# Substitutions in an antibody Fv against a Bacillaceae adenylate kinase family enzyme

Target sequence: MMASTLLLMTACENKEQADSLSLASNSKQIVFFSDEEEYEEEISYYNAIIELKKEYPEEIKNMKVLTASEVEEYYNTFRVNHCPAILVYYHNHVIVQIQGDAETRDIINPIANALSRN

Starting Fv, numbered sequentially along each chain: VH: EVQLVESGGGLVKPGGSLRLSCAASGFTLDFNIMHWVRQTPEKRLEWVATIIGLIGRTYFPDSVKGRFTISRDNAKNSLYLQMNSLRAEDTAVYYCARQVPPYPYSSEYGMDVWGQGTTVTVSS VL: DIVMTQTPLSLSVTPGQPASISCKSSQRLTSSHGKNLLNWYLQKPGQSPQLLIYYASNRFSGVPDRFSGSGSGTDFTLKISRVEAEDVGVYYCMQALKLPGTFGGGTKVEIK

Computed backbone of the complex, before any changes:
């Protein structure tokens, strides 16, 4: 009884935060957390997203971009605590996440794998 | 095969406006990072604008901030520089340039493709 | 703004001889990732600039191996081991660490 109630409350809370961002529920949603003051650190992420667009044009077109000030608000939903960060959201949970210093290929490969899986 | 072609330059009076165009071919402009760089009559290169089309973010130096805007039209595969309140010091050849796009197994960086430039002369 | 200072302003080189161009920045150009965000461009007569060197020392694709870049922090050098006629033009360094990106004043290389 108590365990079932806790699971429902947790699921409802995550769904409500995802709904406030208008995240798609039935398709994979890319979310990119960007800090306008971190241009040089974000270059690898920009390059990864440009490359991903070649095979996943609709997913990139529908990507949500959030700012550094929004990261703190969504920590519990996405577990992102600094920029830059990129993740894929699907069926009410994060299925892949990269944040911080990363090379372009190390962003492309995990995201592409997540987008290609059923 | 990859090309950028600028147009829209000309003679304009101080306080006037011009809109420069940059047509891209051989690649899709889309979300690529794009720049405008100008070359003064003294042959100095000055960065003028950047658009990170992926996130809609734009950057300008203080010398043009509030007077210039950068935009793109993905359907026309074209980049634009709207220049308002023009001054004599804005006289230059204006280049559009592409930030090196990603390529698997490469971390190249910089502006790899430049147009041939369009001349803007601001004179009374 | 980061000030980029190039020396010399011009350089006359006998064909086949080396050339060296200095670029100094008013601030360190080392990123939080340890990369030196300094690029070199060549503008040949009547042409637009072309990328030669990125991250201070990496040759861009298709650039001949007679071009080499070195340096870190605030002091950078472009070397041409054997200058050829096609290397004539104006060389610019550019920092890309901080916006606004800024260029050096240029170094004109000529064949004598």
């Amino acid at each position: 009884m108590m365990a079932s109630t806790l699971l429902l409350m947790t699921a409802c809370e995550n769904k409500e935060q995802a709904d406030s961002l208008s995240l798609a529920s039935n398709s994979k949603q890319i979310v990119f957390f960007s800090d306008e003051e971190e241009y040089e650190e974000e270059i690898s992420y920009y390059n990864a997203i440009i490359e991903l667009k070649k095979e996943y044009p609709e997913e990139i077109k529908n990507m949500k971009v959030l700012t550094a000030s929004e990261v703190e608000e969504y920590y519990n939903t996405f577990r992102v605590n600094h920029c830059p960060a990129i993740l894929v959201y699907y069926h009410n949970h994060v299925i892949v996440q990269i944040q911080g210093d990363a090379e372009t290929r190390d962003i492309i490969n995990p995201i592409a794998n997540a987008l290609s899986r059923n | 095969e990859v090309q950028l072609v600028e147009s829209g330059g000309g003679l304009v009076k101080p306080g006037g406006s011009l809109r420069l165009s940059c047509a891209a071919s051989g690649f899709t402009l889309d979300f690529n990072i794009m720049h405008w760089v100008r070359q003064t009559p003294e042959k100095r290169l000055e960065w003028v604008a950047t658009i990170i089309g992926l996130i809609g973010r734009t950057y300008f130096p203080d010398s043009v901030k509030g007077r210039f805007t950068i935009s793109r039209d993905n359907a026309k595969n074209s980049l634009y520089l709207q220049m308002n309140s023009l001054r004599a010091e804005d006289t230059a050849v204006y280049y559009c340039a592409r930030q090196v796009p990603p390529y698997p197994y490469s971390s190249e960086y910089g502006m790899d493709v430049w147009g041939q430039g369009t001349t803007v002369t601001v004179s009374s | 703004d980061i000030v980029m200072t190039q020396t010399p302003l011009s350089l006359s080189v006998t064909p086949g001889q080396p050339a060296s161009i200095s670029c100094k920045s008013s601030q360190r150009l080392t990123s939080s990732h340890g990369k030196n965000l300094l690029n070199w461009y060549l503008q040949k007569p009547g042409q637009s600039p072309q990328l030669l060197i990125y991250y201070a020392s990496n040759r861009f694709s298709g650039v001949p191996d007679r071009f080499s870049g070195s340096g870190s922090g605030t002091d950078f050098t472009l070397k041409i081991s054997r200058v050829e006629a096609e290397d004539v033009g104006v060389y610019y360094c550019m920092q890309a660490l901080k916006l606004p990106g800024t260029f050096g004043g240029g170094t004109k290389v000529e064949i004598k």

Every structure and binding outcome here is a computed prediction, with no experimental measurement behind it.

## Round 1: heavy P102V

Heavy P102, in CDR-H3, rests against target N47, I50 and E51. Does P102V hurt binding?

Prediction: Yes, it hurts binding. Valine cannot be placed reliably, so contacts offer no explanation. Proline may help hold the loop's shape.

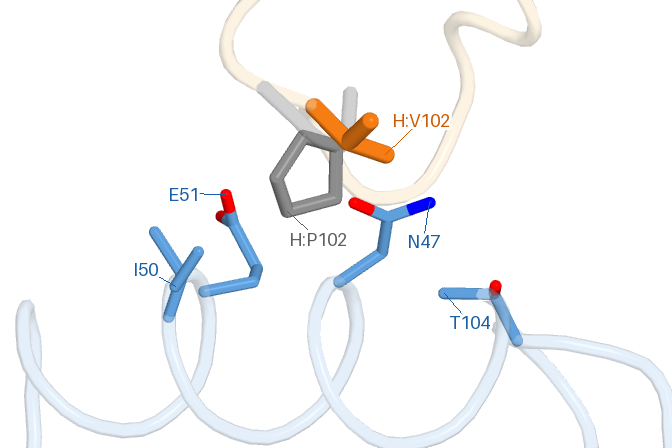
Heavy P102V, with the old side chain gray, the new one orange, and target N47, I50 and E51 blue. Dashes in these pictures mark polar contacts in a single prediction; the text goes by what most predictions agree on, which may be fewer bonds.

## Round 2: heavy R57K

Heavy R57, in CDR-H2, hydrogen-bonds to target S34 and touches E36. Should R57K be considered a gain-of-binding variant?

Prediction: No, it loses binding. Lysine's placement is uncertain, but positive charge alone seems insufficient here.

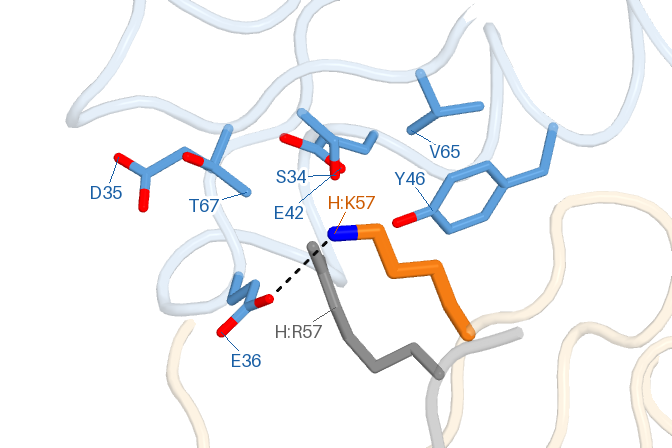
Heavy R57K near target S34, E36, E42 and Y46.

## Round 3: heavy L54P

Heavy L54, in CDR-H2, contacts target I49 and M63. Does L54P render the Fv less effective at binding?

Prediction: No, far more effective, and this becomes the baseline. Proline lies against I49 and I50 on a target helix. Its ring may stiffen the loop while suiting that hydrophobic surface.

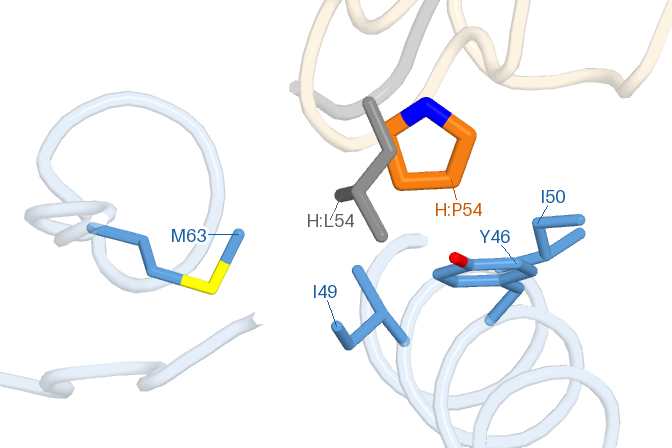
Heavy L54P near target I49, I50 and M63.

## Round 4: heavy F31D and light A96L

Heavy F31, in CDR-H1, touches target K53 and I60; light A96, in CDR-L3, has no lasting contact. Do F31D and A96L hurt binding?

Prediction: No, they help greatly, and both join the baseline. The aspartate forms a salt bridge with target K53, while the leucine grazes Y39. Heavy R57 gains a hydrogen bond to target Y46, which heavy I33 leaves, and light K98 pairs with target E40. Charge complementarity plausibly contributes, though neither substitution is tested alone.

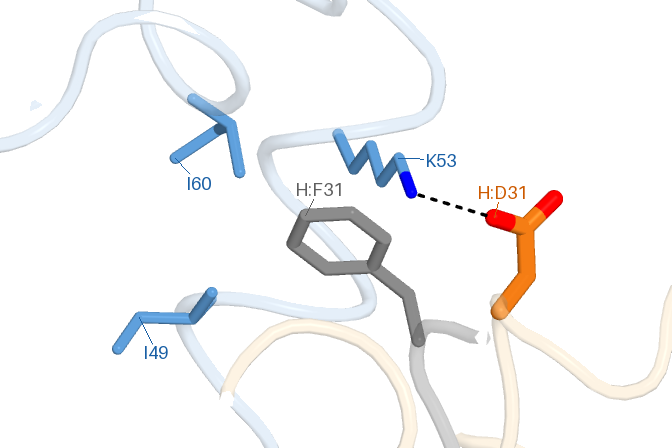
Heavy F31D near target I49, K53 and I60.

## Round 5: heavy I52L and light G101L

Heavy I52, in CDR-H2, leans on target Y46; light G101, in CDR-L3, has no steady partner. Should I52L with G101L count as a gain-of-binding variant?

Prediction: No, it loses binding sharply. Heavy L52 still meets target Y46, and light L101 reaches target Y39. Heavy R57 trades its bonds to target E42 and Y46 for a salt bridge to E36, and light K98 loses its bridge. Either substitution could be disturbing this polar network.

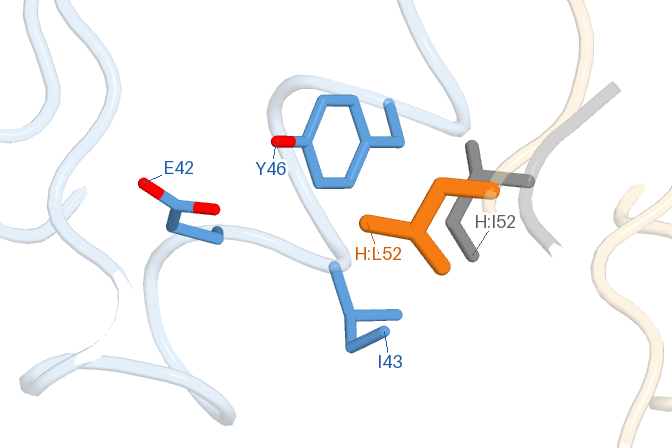
Heavy I52L near target E42, I43 and Y46.

## Round 6: heavy R57Y and light S32A

Heavy R57 bonds with target S34, E42 and Y46 and touches E36. Light S32, in CDR-L1, hydrogen-bonds to target D101. Do R57Y and S32A make the Fv less effective?

Prediction: No, about equally effective, so the baseline stays. Tyrosine keeps the bond to target S34 and lies against E36 and Y46, while alanine only brushes D101. Aromatic packing may offset the lost polar contacts.

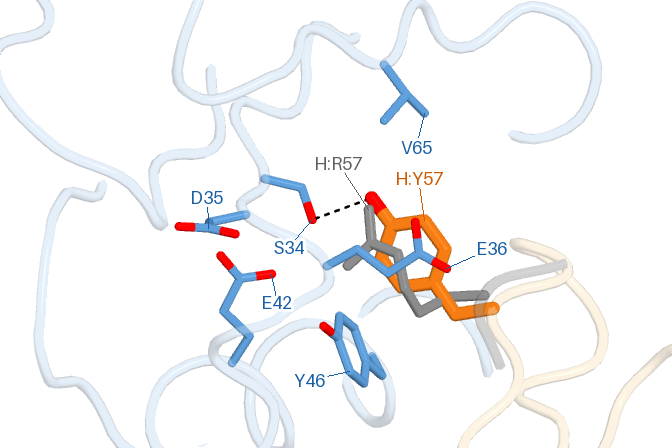
Heavy R57Y near target S34, E36 and Y46.

## Round 7: heavy I52L

The baseline's heavy I52 contacts target Y46. Does I52L by itself hurt binding?

Prediction: Yes, it hurts badly. Leucine keeps that contact, but heavy R57 again loses its bonds to target E42 and Y46. Moving a side-chain branch may shift neighboring residues, and this substitution alone could account for round 5.

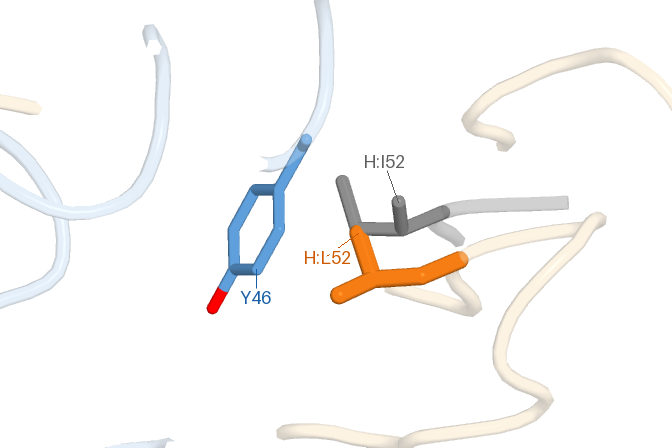
Heavy I52L beside target Y46.

## Round 8: heavy Y103Q

Heavy Y103, in CDR-H3, only skims target E51 and K54. Is Y103Q a gain-of-binding variant?

Prediction: No, it is neutral, and the baseline stands. Glutamine skims the same residues, suggesting that the ring contributes little.

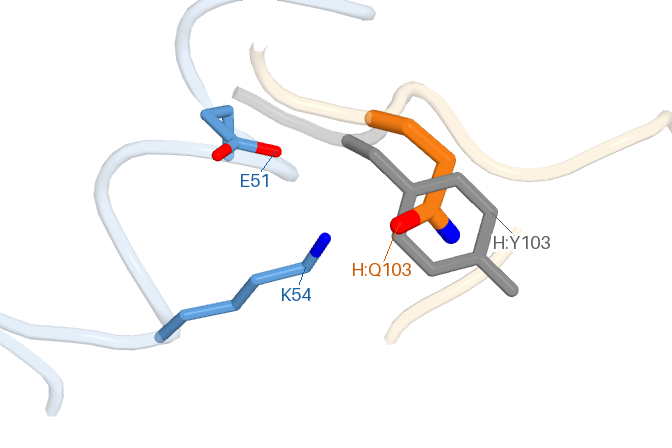
Heavy Y103Q near target E51 and K54.

## Round 9: heavy I33V and heavy R57G

Heavy I33, in CDR-H1, touches target I50; heavy R57 engages target S34, E36, E42 and Y46. Do I33V and R57G render the Fv less effective?

Prediction: Yes, far less effective. Valine scarcely reaches target I50, and glycine holds no contact. Trimming both side chains probably leaves the interface underfilled, though their shares cannot be separated.

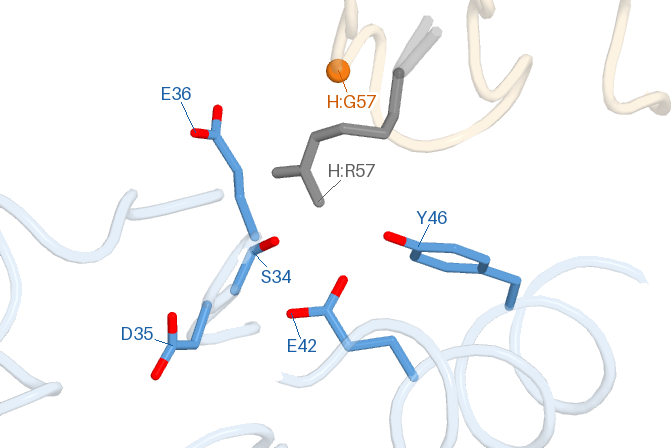
Heavy R57G near target S34, E36, E42 and Y46.

## Round 10: light S31N

Light S31, in CDR-L1, makes no persistent target contact. Does S31N hurt binding?

Prediction: No, binding is essentially unchanged, and serine stays. Asparagine finds no partner either, which probably explains the tolerance.

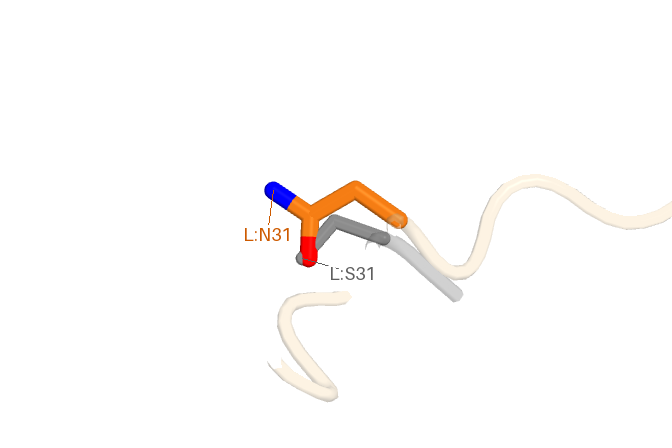
Light S31N, with no target residue close enough to draw.

## Round 11: heavy I33L and light L96I

Heavy I33 rests on target I50, and light L96 grazes target Y39. Should I33L with L96I be considered a gain-of-binding variant?

Prediction: No, it loses binding heavily. Heavy L33 meets target Y46 instead, light I96 brushes target E40, and heavy R57 loses its bonds to target E42 and Y46. Hydrophobicity hardly changes, so shape at one or both positions is the likely cause.

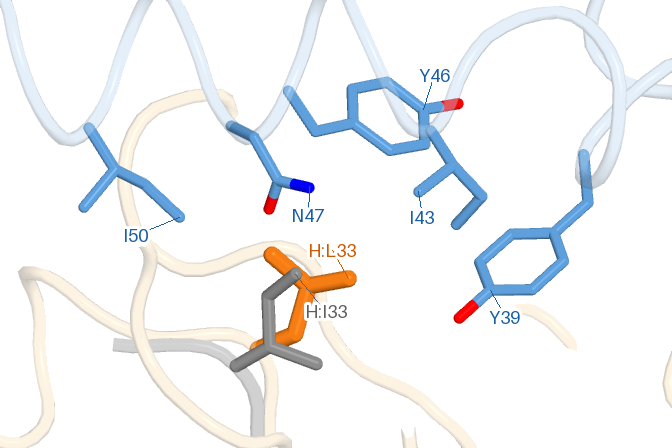
Heavy I33L near target I43, Y46 and I50.

## Round 12: heavy Y59F and light K98R

Heavy Y59, in CDR-H2, touches target E36 and Y39 and hydrogen-bonds to Y46. Light K98, in CDR-L3, forms a salt bridge with target E40. Do Y59F and K98R make the Fv less effective?

Prediction: No, about equally effective, and neither is kept. Phenylalanine loses the hydrogen bond but contacts target E38, Y39 and Y46, while arginine preserves the bridge. Retaining the ring and the charge appears sufficient.

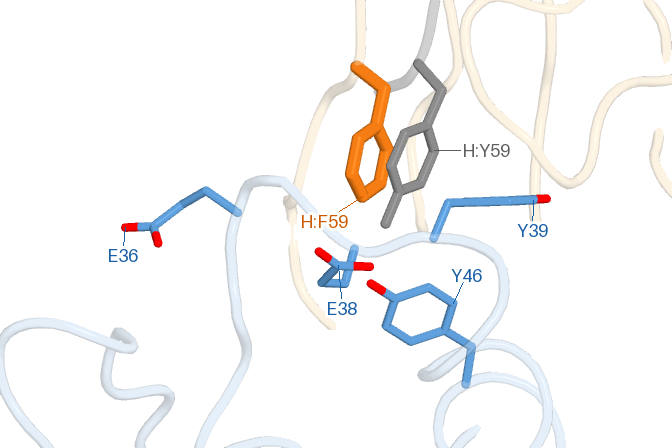
Heavy Y59F near target E36, E38, Y39 and Y46.

## Round 13: light H33F

Light H33, in CDR-L1, lies along target D101, A102 and E103, hydrogen-bonding to D101. Does H33F hurt binding?

Prediction: No, binding is essentially unchanged, and histidine stays. Phenylalanine covers the same residues without the hydrogen bond, so ring packing may be enough.

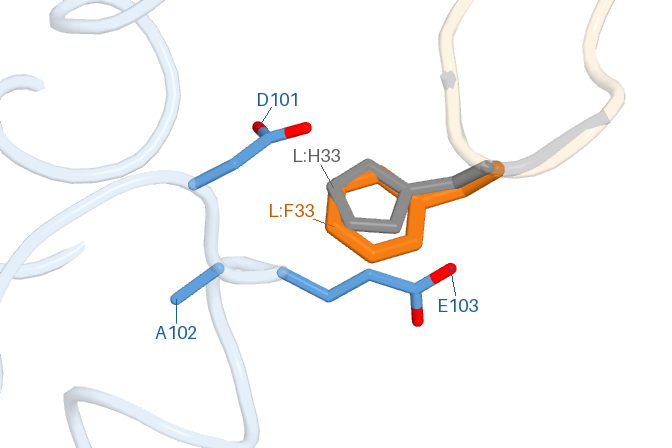
Light H33F near target D101, A102 and E103.

## Round 14: heavy I52F and heavy Y103R

Heavy I52 contacts target Y46, and heavy Y103 skims target E51 and K54. Is I52F with Y103R a gain-of-binding variant?

Prediction: No, it loses binding. Phenylalanine still meets target Y46, and arginine only brushes E51 and R105. Heavy R57 loses its bridge to target E42. Rounds 7 and 8 cast suspicion on the bulkier residue at heavy 52, without isolating it.

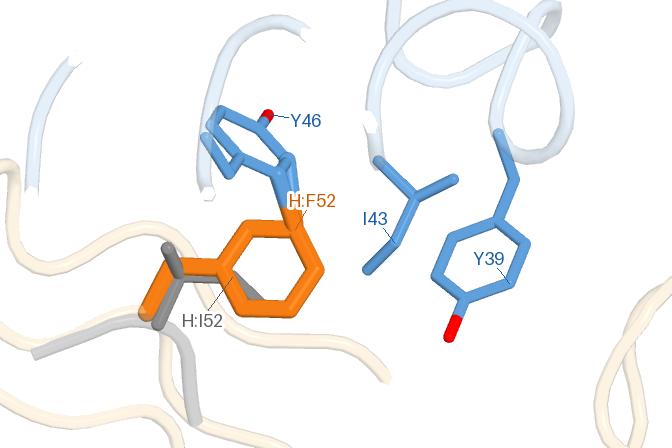
Heavy I52F near target Y39, I43 and Y46.

## Round 15: heavy R57L and heavy Y103S

Heavy R57 bonds with target S34, E42 and Y46, while heavy Y103 lightly touches target E51 and K54. Do R57L and Y103S render the Fv less effective?

Prediction: No, more effective, and both enter the baseline. Leucine settles on V65 in a target strand, and serine grazes E51. Heavy I33, P54 and I55 gain contacts with target Y46, K53 and I49, respectively. Better packing may outweigh arginine's lost bonds, although the credit belongs to the pair.

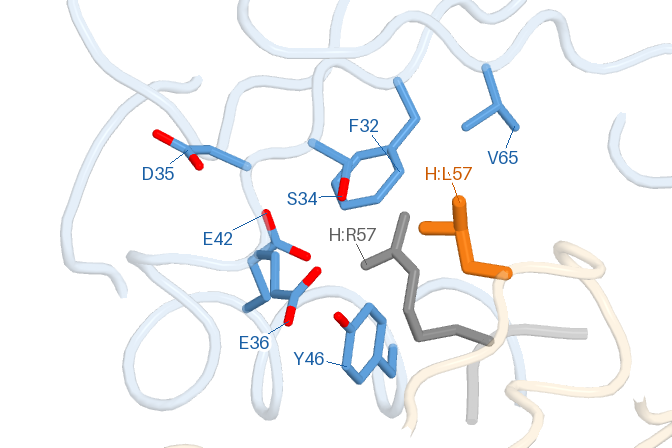
Heavy R57L near target F32, S34, Y46 and V65.

## The resulting design

The best design carries heavy F31D, L54P, R57L and Y103S with light A96L, and is predicted to bind far better than the start.

Final sequence: VH: EVQLVESGGGLVKPGGSLRLSCAASGFTLDDNIMHWVRQTPEKRLEWVATIIGPIGLTYFPDSVKGRFTISRDNAKNSLYLQMNSLRAEDTAVYYCARQVPPSPYSSEYGMDVWGQGTTVTVSS VL: DIVMTQTPLSLSVTPGQPASISCKSSQRLTSSHGKNLLNWYLQKPGQSPQLLIYYASNRFSGVPDRFSGSGSGTDFTLKISRVEAEDVGVYYCMQLLKLPGTFGGGTKVEIK

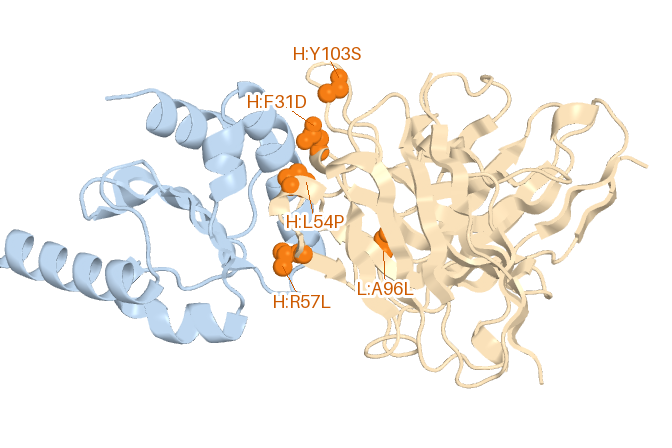
The final complex, with the target pale blue, the binder pale orange and the substituted side chains as orange spheres.

## What does this target want from a binder?

The predictions favor closely fitted hydrophobic side chains over target Y46, I49, I50 and V65. Proline at heavy 54 is the clearest single gain, working beside isoleucines at heavy 33, 52 and 55 and proline at heavy 102. Heavy 57 need not be charged: leucine and tyrosine both serve in paired substitutions.

Around that patch, the models favor aspartates at heavy 30 and 31 facing target K53, and a positive residue at light 98 facing target E40. Rings at heavy 59 and light 33 appear to manage without their hydrogen bonds, while heavy 103 and light 31 look tolerant.

The predictions argue against leucine at heavy 52, valine at heavy 102 and lysine at heavy 57. Paired substitutions also caution against phenylalanine at heavy 52, glycine at heavy 57, and reshaping heavy 33 or light 96. Near target Y46, even a conservative swap can cost much of the predicted binding.